The target is a YqaJ viral recombinase domain-containing protein from Terriglobia, possibly a single domain of it.

Target sequence: MFLRWPHNKASLVYPVPPAPPTVVLVPWFRSTRQIRVFPNGWSADAAALSPAAIAARWPQLDDLIEGGIPSLTHAVIALALSPEELLSETQRDRLWRAFRVPVFEQIVTENGALLAAECEAHDGFHIEAPSLAFDPCCIEVKPCGCGRTTPRLKPTGMRVQAIAAYAR

Starting minibinder sequence: MDERFFSEILDAFEEKGYKINISTVYQIEYLLYRAGATDEDIRGFRRVLKRRHPEVSARLEALQ

Predicted structure:
């Protein structure tokens, strides 16, 4: 009996093109030529690929720091299922010190849909799914230094000042 | 690499509209290392950063 398989998991959206060889440690995405998914996490098979970038959740990244850091050349992509899982400055500093590559965060669904993403300007998260329920006082509408004009999620004190000025 | 060069990098980021925050500092240091910067060069960059953005520099020092 042939069952329909869920073959339409999204590919990881890379924060800065071109996408380098990337290992993904969650089952939410499909593998492509440049992206290899290891749904059960880091392993010797993942290490053998010598990836340039890694995409994973914070606990997985933290475990890698303690258990053996892969040598990366391009980026760490920290995946969050909600805004509450976004990294603190301390967590981002820990990743920088360990991996020595830029960190980019993404808010995604468990089927790989992109909800919001950090760009190279590192000034909030461009909202990619308008139905995402964010607190309106956390939304920045001013243009980003990256040149994109999509609204951004900014859970910082600067956001509060900008909203107050904008709101009259 | 000298302090004028580091100052010009910060000027270019600010002119484009990038904020100078913890994450953009890491981005700059990554680019500097890829361009061949030594740890001594990075310390020089951090001195320029301290003069131009003392609040960001203080936050970076506190994270160490």

All structures and binding changes here are predicted by computation, not measured.

## Design 1

F13Y, T24V and Q27D together are predicted to be helpful. On the binder's second helix, Asp27 keeps glutamine's hydrogen bond to the target's His122 and its packing on Pro102, and now packs against His122 too. Val24 touches that histidine as threonine did, while Tyr13 has no steady contact. A closer fit around His122 may explain the gain, though no edit is tested alone. This becomes the working design.

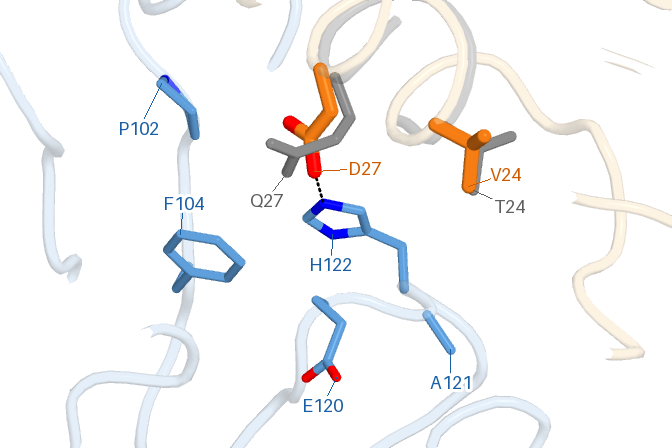
Q27D and T24V near target Pro102 and His122, with old side chains gray, new ones orange and target residues blue. These views use one predicted model apiece and draw its polar contacts as dashes; only those that persist from model to model count as bonds in the text.

## Design 2

With S23W, V24F and L63Y, the binder is predicted to bind much worse. Trp23 packs on the target's Glu89, Arg92 and His122 but loses serine's hydrogen bond to Arg92, and Phe24 leaves His122 for Ala121. On the fourth helix, Tyr63 gives up leucine's packing on target Glu89, Thr90 and Asp93. The binder shifts, suggesting too much added bulk.

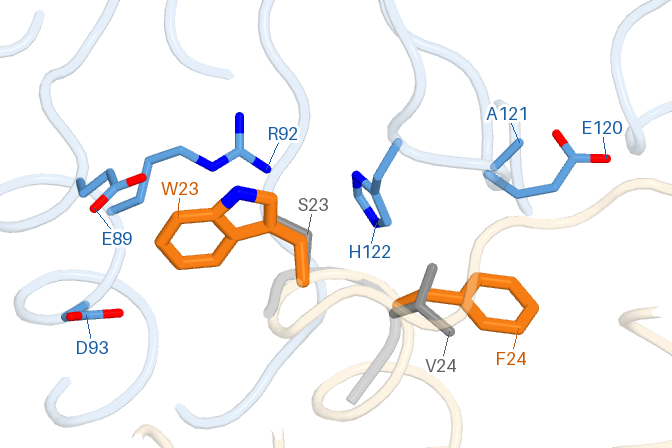
S23W and V24F beside target Glu89, Arg92, Ala121 and His122.

## Design 3

D27W, D41I and L63A are predicted to be very harmful. No reliable complex emerges, so the new contacts are unknown. Tryptophan may not fit where Asp27 meets the target's Pro102 and His122, and alanine offers less packing surface than Leu63. Binder Asp41 had no steady contact to lose.

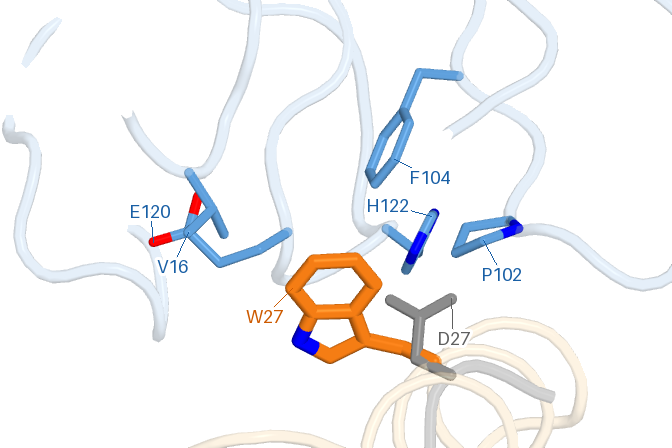
D27W with target Pro102, Phe104 and His122.

## Design 4

The combination G17S, Y26W and E29D is predicted to be harmless but no improvement, so it is not kept. On the second helix, Trp26 loses tyrosine's hydrogen bond to the target's Asp93 yet packs on Arg92, Asp93 and Trp96. A broad ring may compensate for that bond. Asp29 still rests on target Trp96, and Ser17, like glycine, only grazes Gly145.

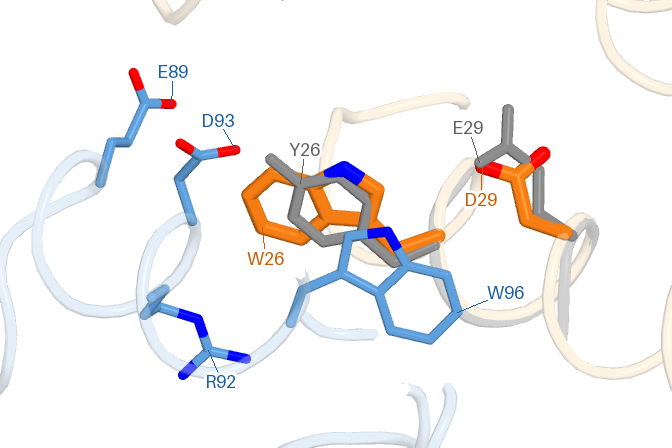
Y26W and E29D against target Arg92, Asp93 and Trp96.

## Design 5

N21Y, D27Y and L63K give a design predicted to bind far worse. Its placement on the target is uncertain. The edits replace both side chains that hydrogen-bond to the target's His122, loop residue Asn21 and helix residue Asp27, with large rings that may crowd the site. Leu63's nonpolar side chain also gives way to a charged one.

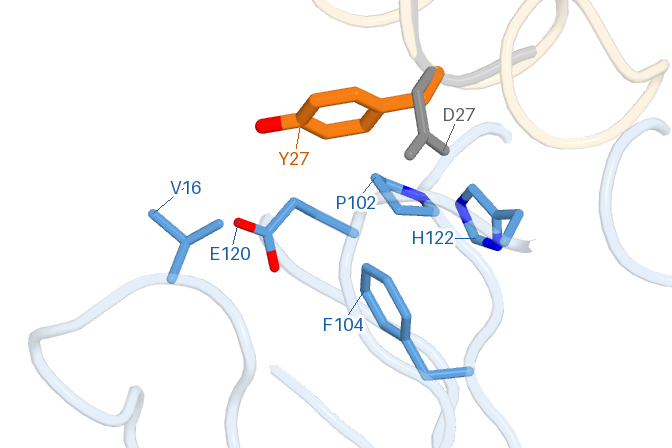
D27Y overlaid on the earlier pose, near target Pro102 and His122.

## Design 6

Making N21P, I22V and Y26D is predicted to be very harmful, and no dependable pose results. Proline cannot reproduce Asn21's side-chain hydrogen bond to the target's His122 backbone, and valine shortens Ile22, which packed on Glu89. Asp26 removes a ring from the target's Trp96 and would put a negative charge near Asp93, a likely repulsion.

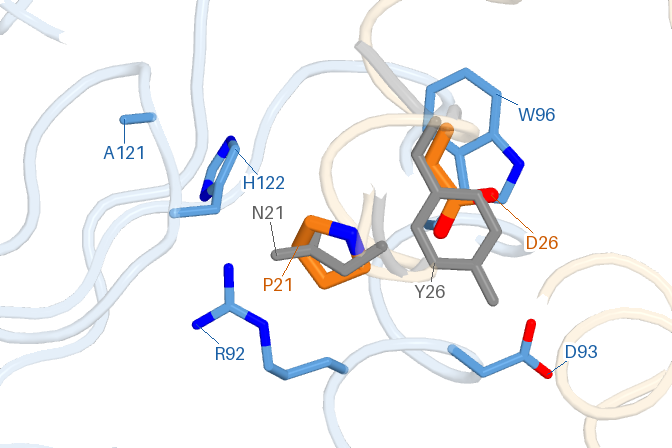
Y26D and N21P overlaid on the earlier pose, near target Asp93, Trp96 and His122.

## Design 7

Predicted binding is much worse after Y26L, E29L and L63R. Arg63 gains salt bridges to the target's Glu89 and Asp93, and a backbone hydrogen bond to Arg97. However, Leu26 keeps only the Trp96 contact, Leu29 scarcely reaches Trp96, and binder Ser23 loses its bond to target Arg92. The new charge pairs apparently cannot offset a looser second helix.

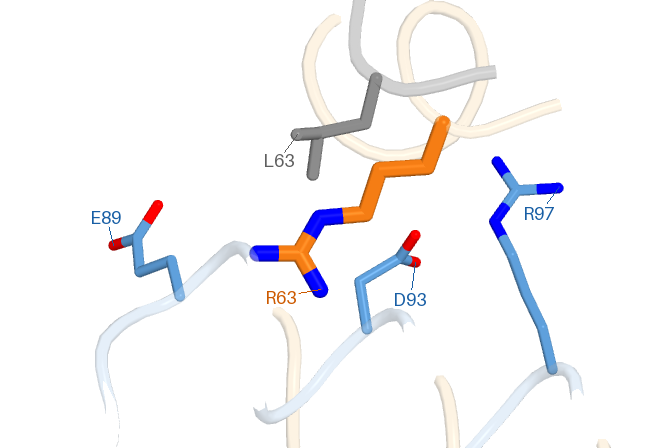
L63R by target Glu89, Asp93 and Arg97, with the old binder overlaid on the new pose.

## Design 8

Y26F, R59P and L63V are predicted to do considerable harm. Phe26 stays on the target's Trp96 but lets go of Asp93. Pro59 forfeits arginine's salt bridge to target Glu89, Val63 has no steady contact, and the binder moves. Proline lacks a backbone hydrogen-bond donor and may distort the fourth helix, which carries both positions.

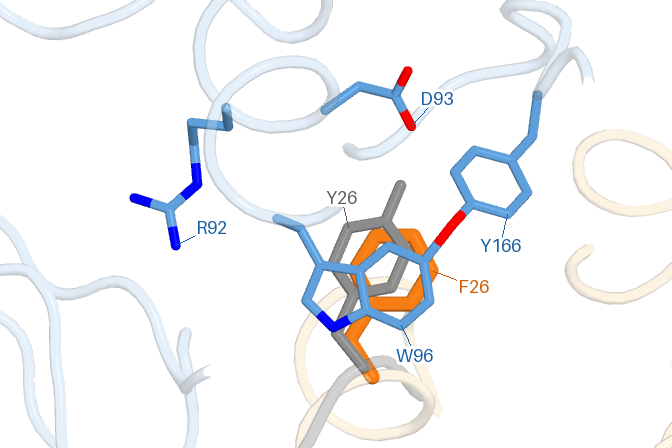
Y26F with target Arg92, Asp93 and Trp96.

## Design 9

A design carrying K16A, Y18A and Y26D is predicted to bind far worse. The complex is too uncertain to read. Lys16 only brushed the target, but the loop residue Tyr18 covered target Glu120, Ala121 and Gly145, which alanine is probably too small to do. Asp26 again risks repelling the target's Asp93.

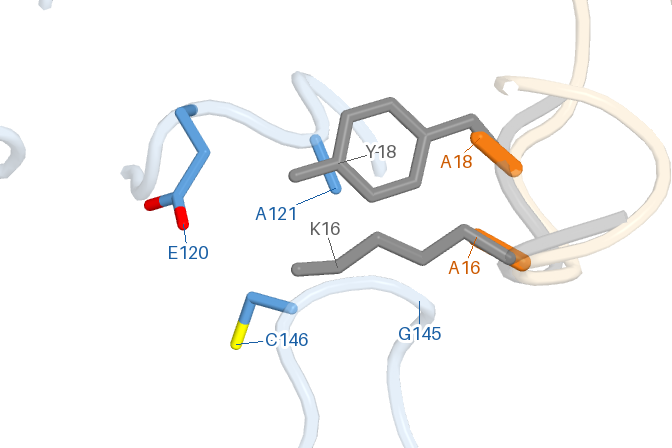
Y18A and K16A overlaid on the earlier pose, by target Glu120, Ala121, Gly145 and Cys146.

## Design 10

N21S, S23N and Y26F are predicted to be harmful. Ser21 loses the bond to the target's His122 backbone, and binder Tyr18 and Lys19 lose packing on target Glu120 and Asp123, suggesting a loosened loop. Phe26 keeps tyrosine's packing but has no hydroxyl for target Asp93. Asn23 retains serine's bond to Arg92 and adds packing there.

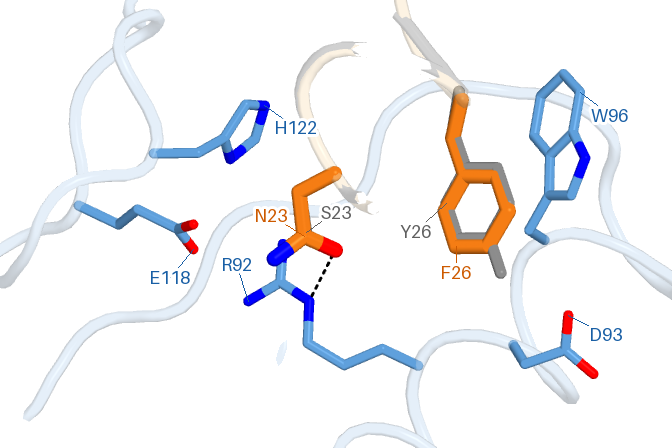
Y26F and S23N among target Arg92, Asp93, Trp96 and His122.

## Design 11

With S23Q, Y26K and D27S, the design is predicted to bind worse. Gln23 adds a hydrogen bond to the target's Glu89, and Lys26 forms a salt bridge with Asp93. Ser27 still bonds to target His122 but no longer packs on it or Pro102. Binder Glu29 and Arg34 also lose hold of target Trp96 and Thr73. These losses seem to outweigh the new polar pairs.

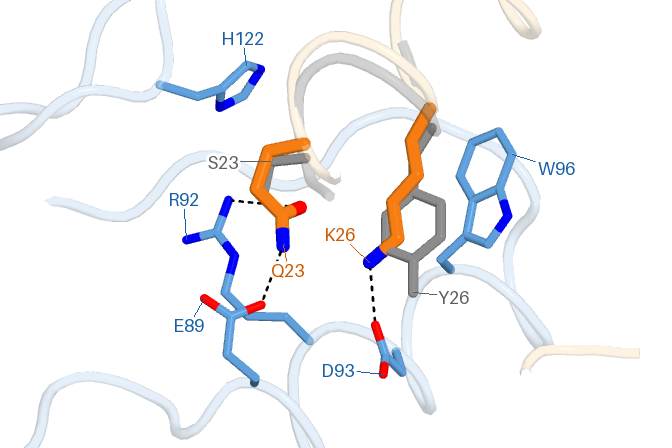
Y26K and S23Q facing target Glu89, Arg92, Asp93 and Trp96.

## Design 12

K16Q, S23N and Y33E are predicted to improve binding. On the first helix, Gln16 replaces lysine's glancing contact with packing on the target's Pro6 and a hydrogen bond to the Gly145 backbone. Asn23 adds packing on target Arg92 while keeping its hydrogen bond. Glu33 forms a salt bridge with target Arg100, which tyrosine hardly reached. Any of these could contribute, and all three edits enter the working design.

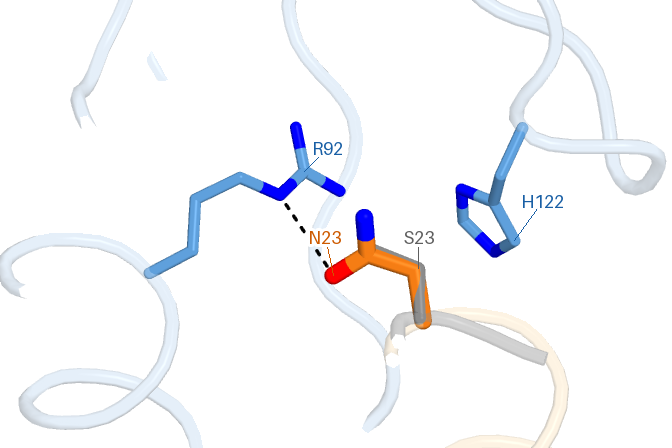
S23N beside target Arg92 and His122.

## Design 13

The edits Q16L, D27N and E33R are predicted to be very harmful. Leu16 has no polar group for the target's Gly145 backbone and leaves Pro6. Asn27 keeps the bond to target His122 but loses packing on it and on Leu3. Arg33 makes no steady contact, plausibly because the target's Arg100 now repels it.

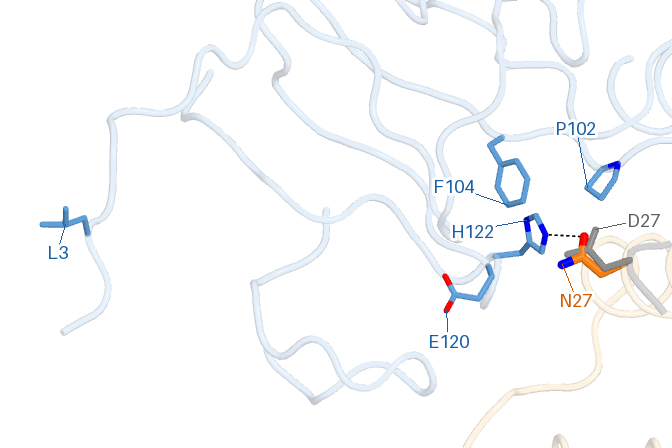
D27N amid target Leu3, Pro102 and His122.

## Design 14

Y13F, D27W and L31Y leave the binder predicted to bind much worse, with no trustworthy pose. In the working design, Tyr13 packs on the target's Pro6, and Leu31 on Arg4 and Trp5. Those contacts may matter, but the likelier trouble is position 27, where every large ring tried comes with an uncertain complex.

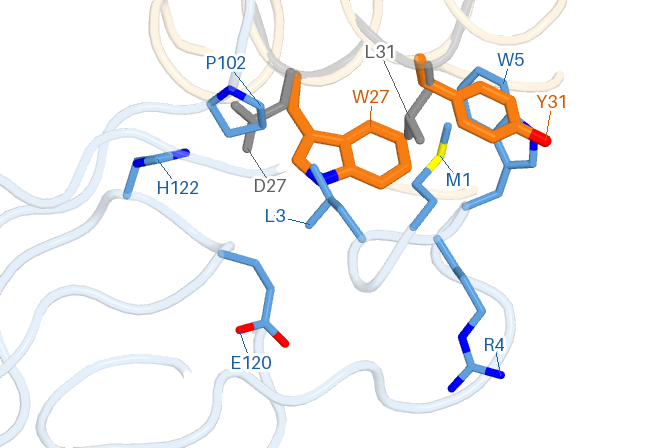
D27W and L31Y overlaid on the earlier pose, near target Arg4, Trp5, Pro102 and His122.

## Design 15

Y13R, Y30R and E33Y are predicted to weaken binding sharply. Arg13 leaves the target's Pro6, and Tyr33 gives up the Arg100 salt bridge. Arg30 preserves tyrosine's bond to the target's Thr73 backbone and its packing on Trp96, Val101 and Pro102, but loses Leu3. This largely nonpolar patch probably suits a ring better than a charge.

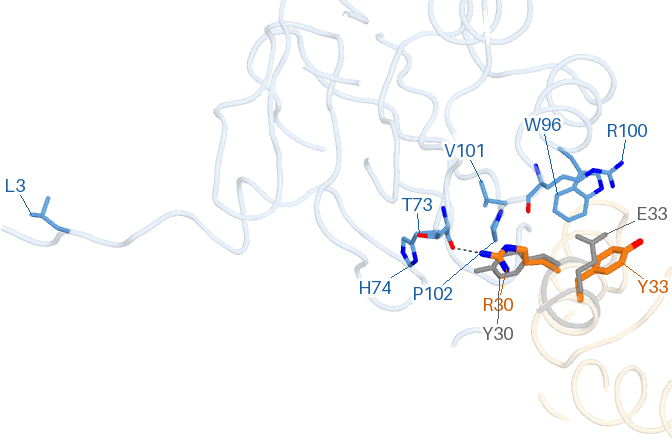
Y30R and E33Y with target Thr73, Trp96, Arg100, Val101 and Pro102.

## Design 16

For L32A, E33Q and Q64A, the predicted effect is harmless, with no gain, and the working design stays. Ala32 retains little of leucine's packing on the target's Trp5, and Gln33 loses the Arg100 salt bridge. Ala64, like glutamine, merely skims target Arg97. The Trp5 contact and the salt bridge therefore look dispensable here.

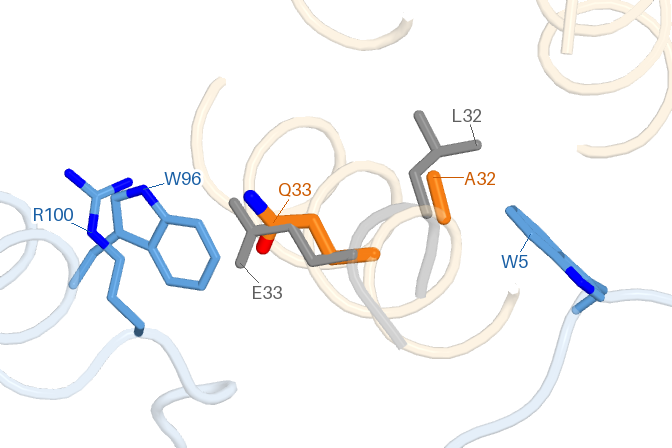
E33Q and L32A near target Trp5, Trp96 and Arg100.

## Design 17

Q16R, Y18F and L31F are predicted to bind about as well as the working design and are not adopted. Arg16 trades the target's Pro6 for a salt bridge to Glu120 and bonds to the backbones of Gly145 and Cys146. Phe18 keeps tyrosine's packing except on Pro6, while Phe31 loses leucine's contacts with target Arg4 and Trp5. Gains and losses may cancel.

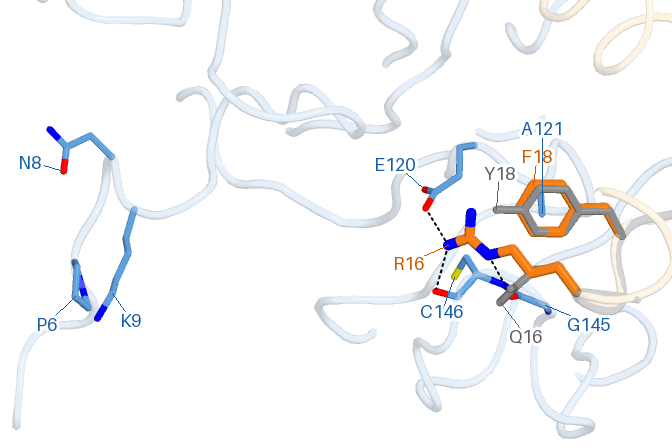
Y18F and Q16R around target Pro6, Glu120, Gly145 and Cys146.

## Design 18

E29L, Y30H and L31P are predicted to be very harmful. Leu29 still packs on the target's Trp96. His30 hydrogen-bonds to Trp96 but abandons tyrosine's contacts with Leu3, Thr73, Val101 and Pro102. Pro31 loses target Arg4 and Trp5 and may kink the second helix, so either of the last two edits could explain the drop.

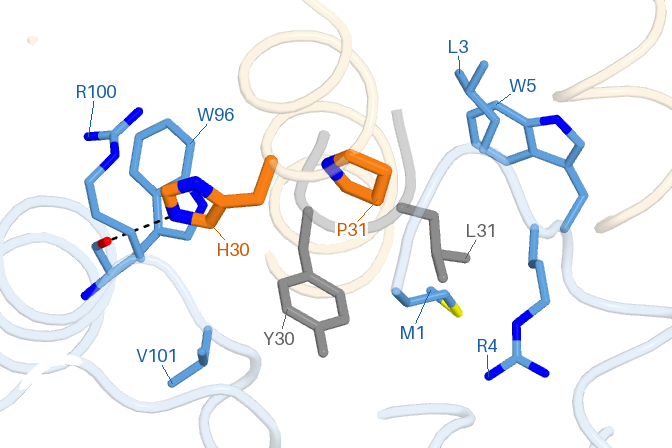
Y30H and L31P with target Arg4, Trp5, Trp96 and Val101.

## Design 19

After Y26R, Y30E and L32I, predicted binding is far worse and the pose is unresolved. Both tyrosines that packed on the target's Trp96 become flexible, charged residues, probably stripping the interface of its aromatic core. The edit to Leu32, which touched target Trp5, seems a less likely cause given that alanine was tolerated there.

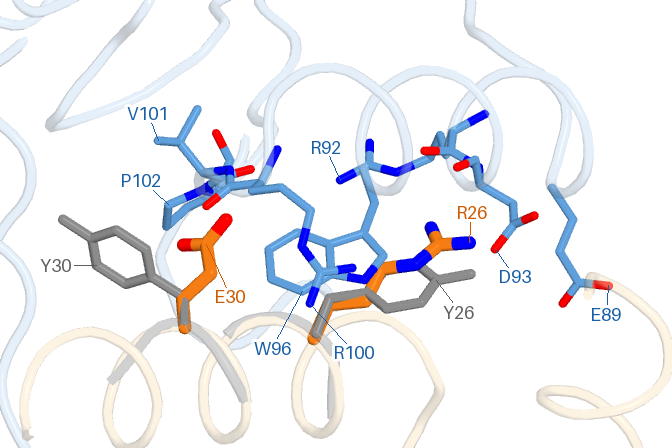
Y30E and Y26R overlaid on the earlier pose, near target Asp93, Trp96 and Pro102.

## The resulting design

The best overall is design 12, carrying F13Y, K16Q, S23N, T24V, Q27D and Y33E. It has a confidently modelled interface and is predicted to bind far better than the start.

Final sequence: MDERFFSEILDAYEEQGYKININVVYDIEYLLERAGATDEDIRGFRRVLKRRHPEVSARLEALQ

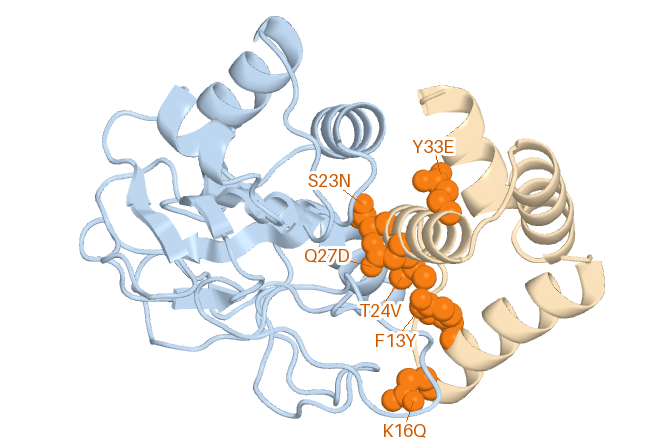
The final complex, with the target pale blue, the binder pale orange and changed side chains as orange spheres.

## What the target wants

Because edits were made in groups, preferences at single positions are inferences. The predictions favor a second helix that lays two aromatic rings on the target's Trp96. Binder position 26 suits tyrosine or tryptophan, reaching target Asp93. Position 30 suits tyrosine, spanning target Val101 and Pro102 and bonding to the Thr73 backbone.

Around the target's His122, they favor compact side chains: Asn21 and Asp27 for hydrogen bonds, Val24 for packing, and asparagine or serine at 23 to bond with target Arg92. The binder's loop appears to need a ring at 18, with glutamine or arginine at 16 reaching the target's Gly145 backbone. On the fourth helix, Arg59 and Leu63 are worth keeping against target Glu89 and Asp93. Position 33 accepts glutamate or glutamine, and 32 and 64 tolerate alanine.

The predictions argue against large rings at 21, 23, 24 and 27, charges at 26 or 30, and proline within the contacting helices. New salt bridges do not appear to make up for lost packing.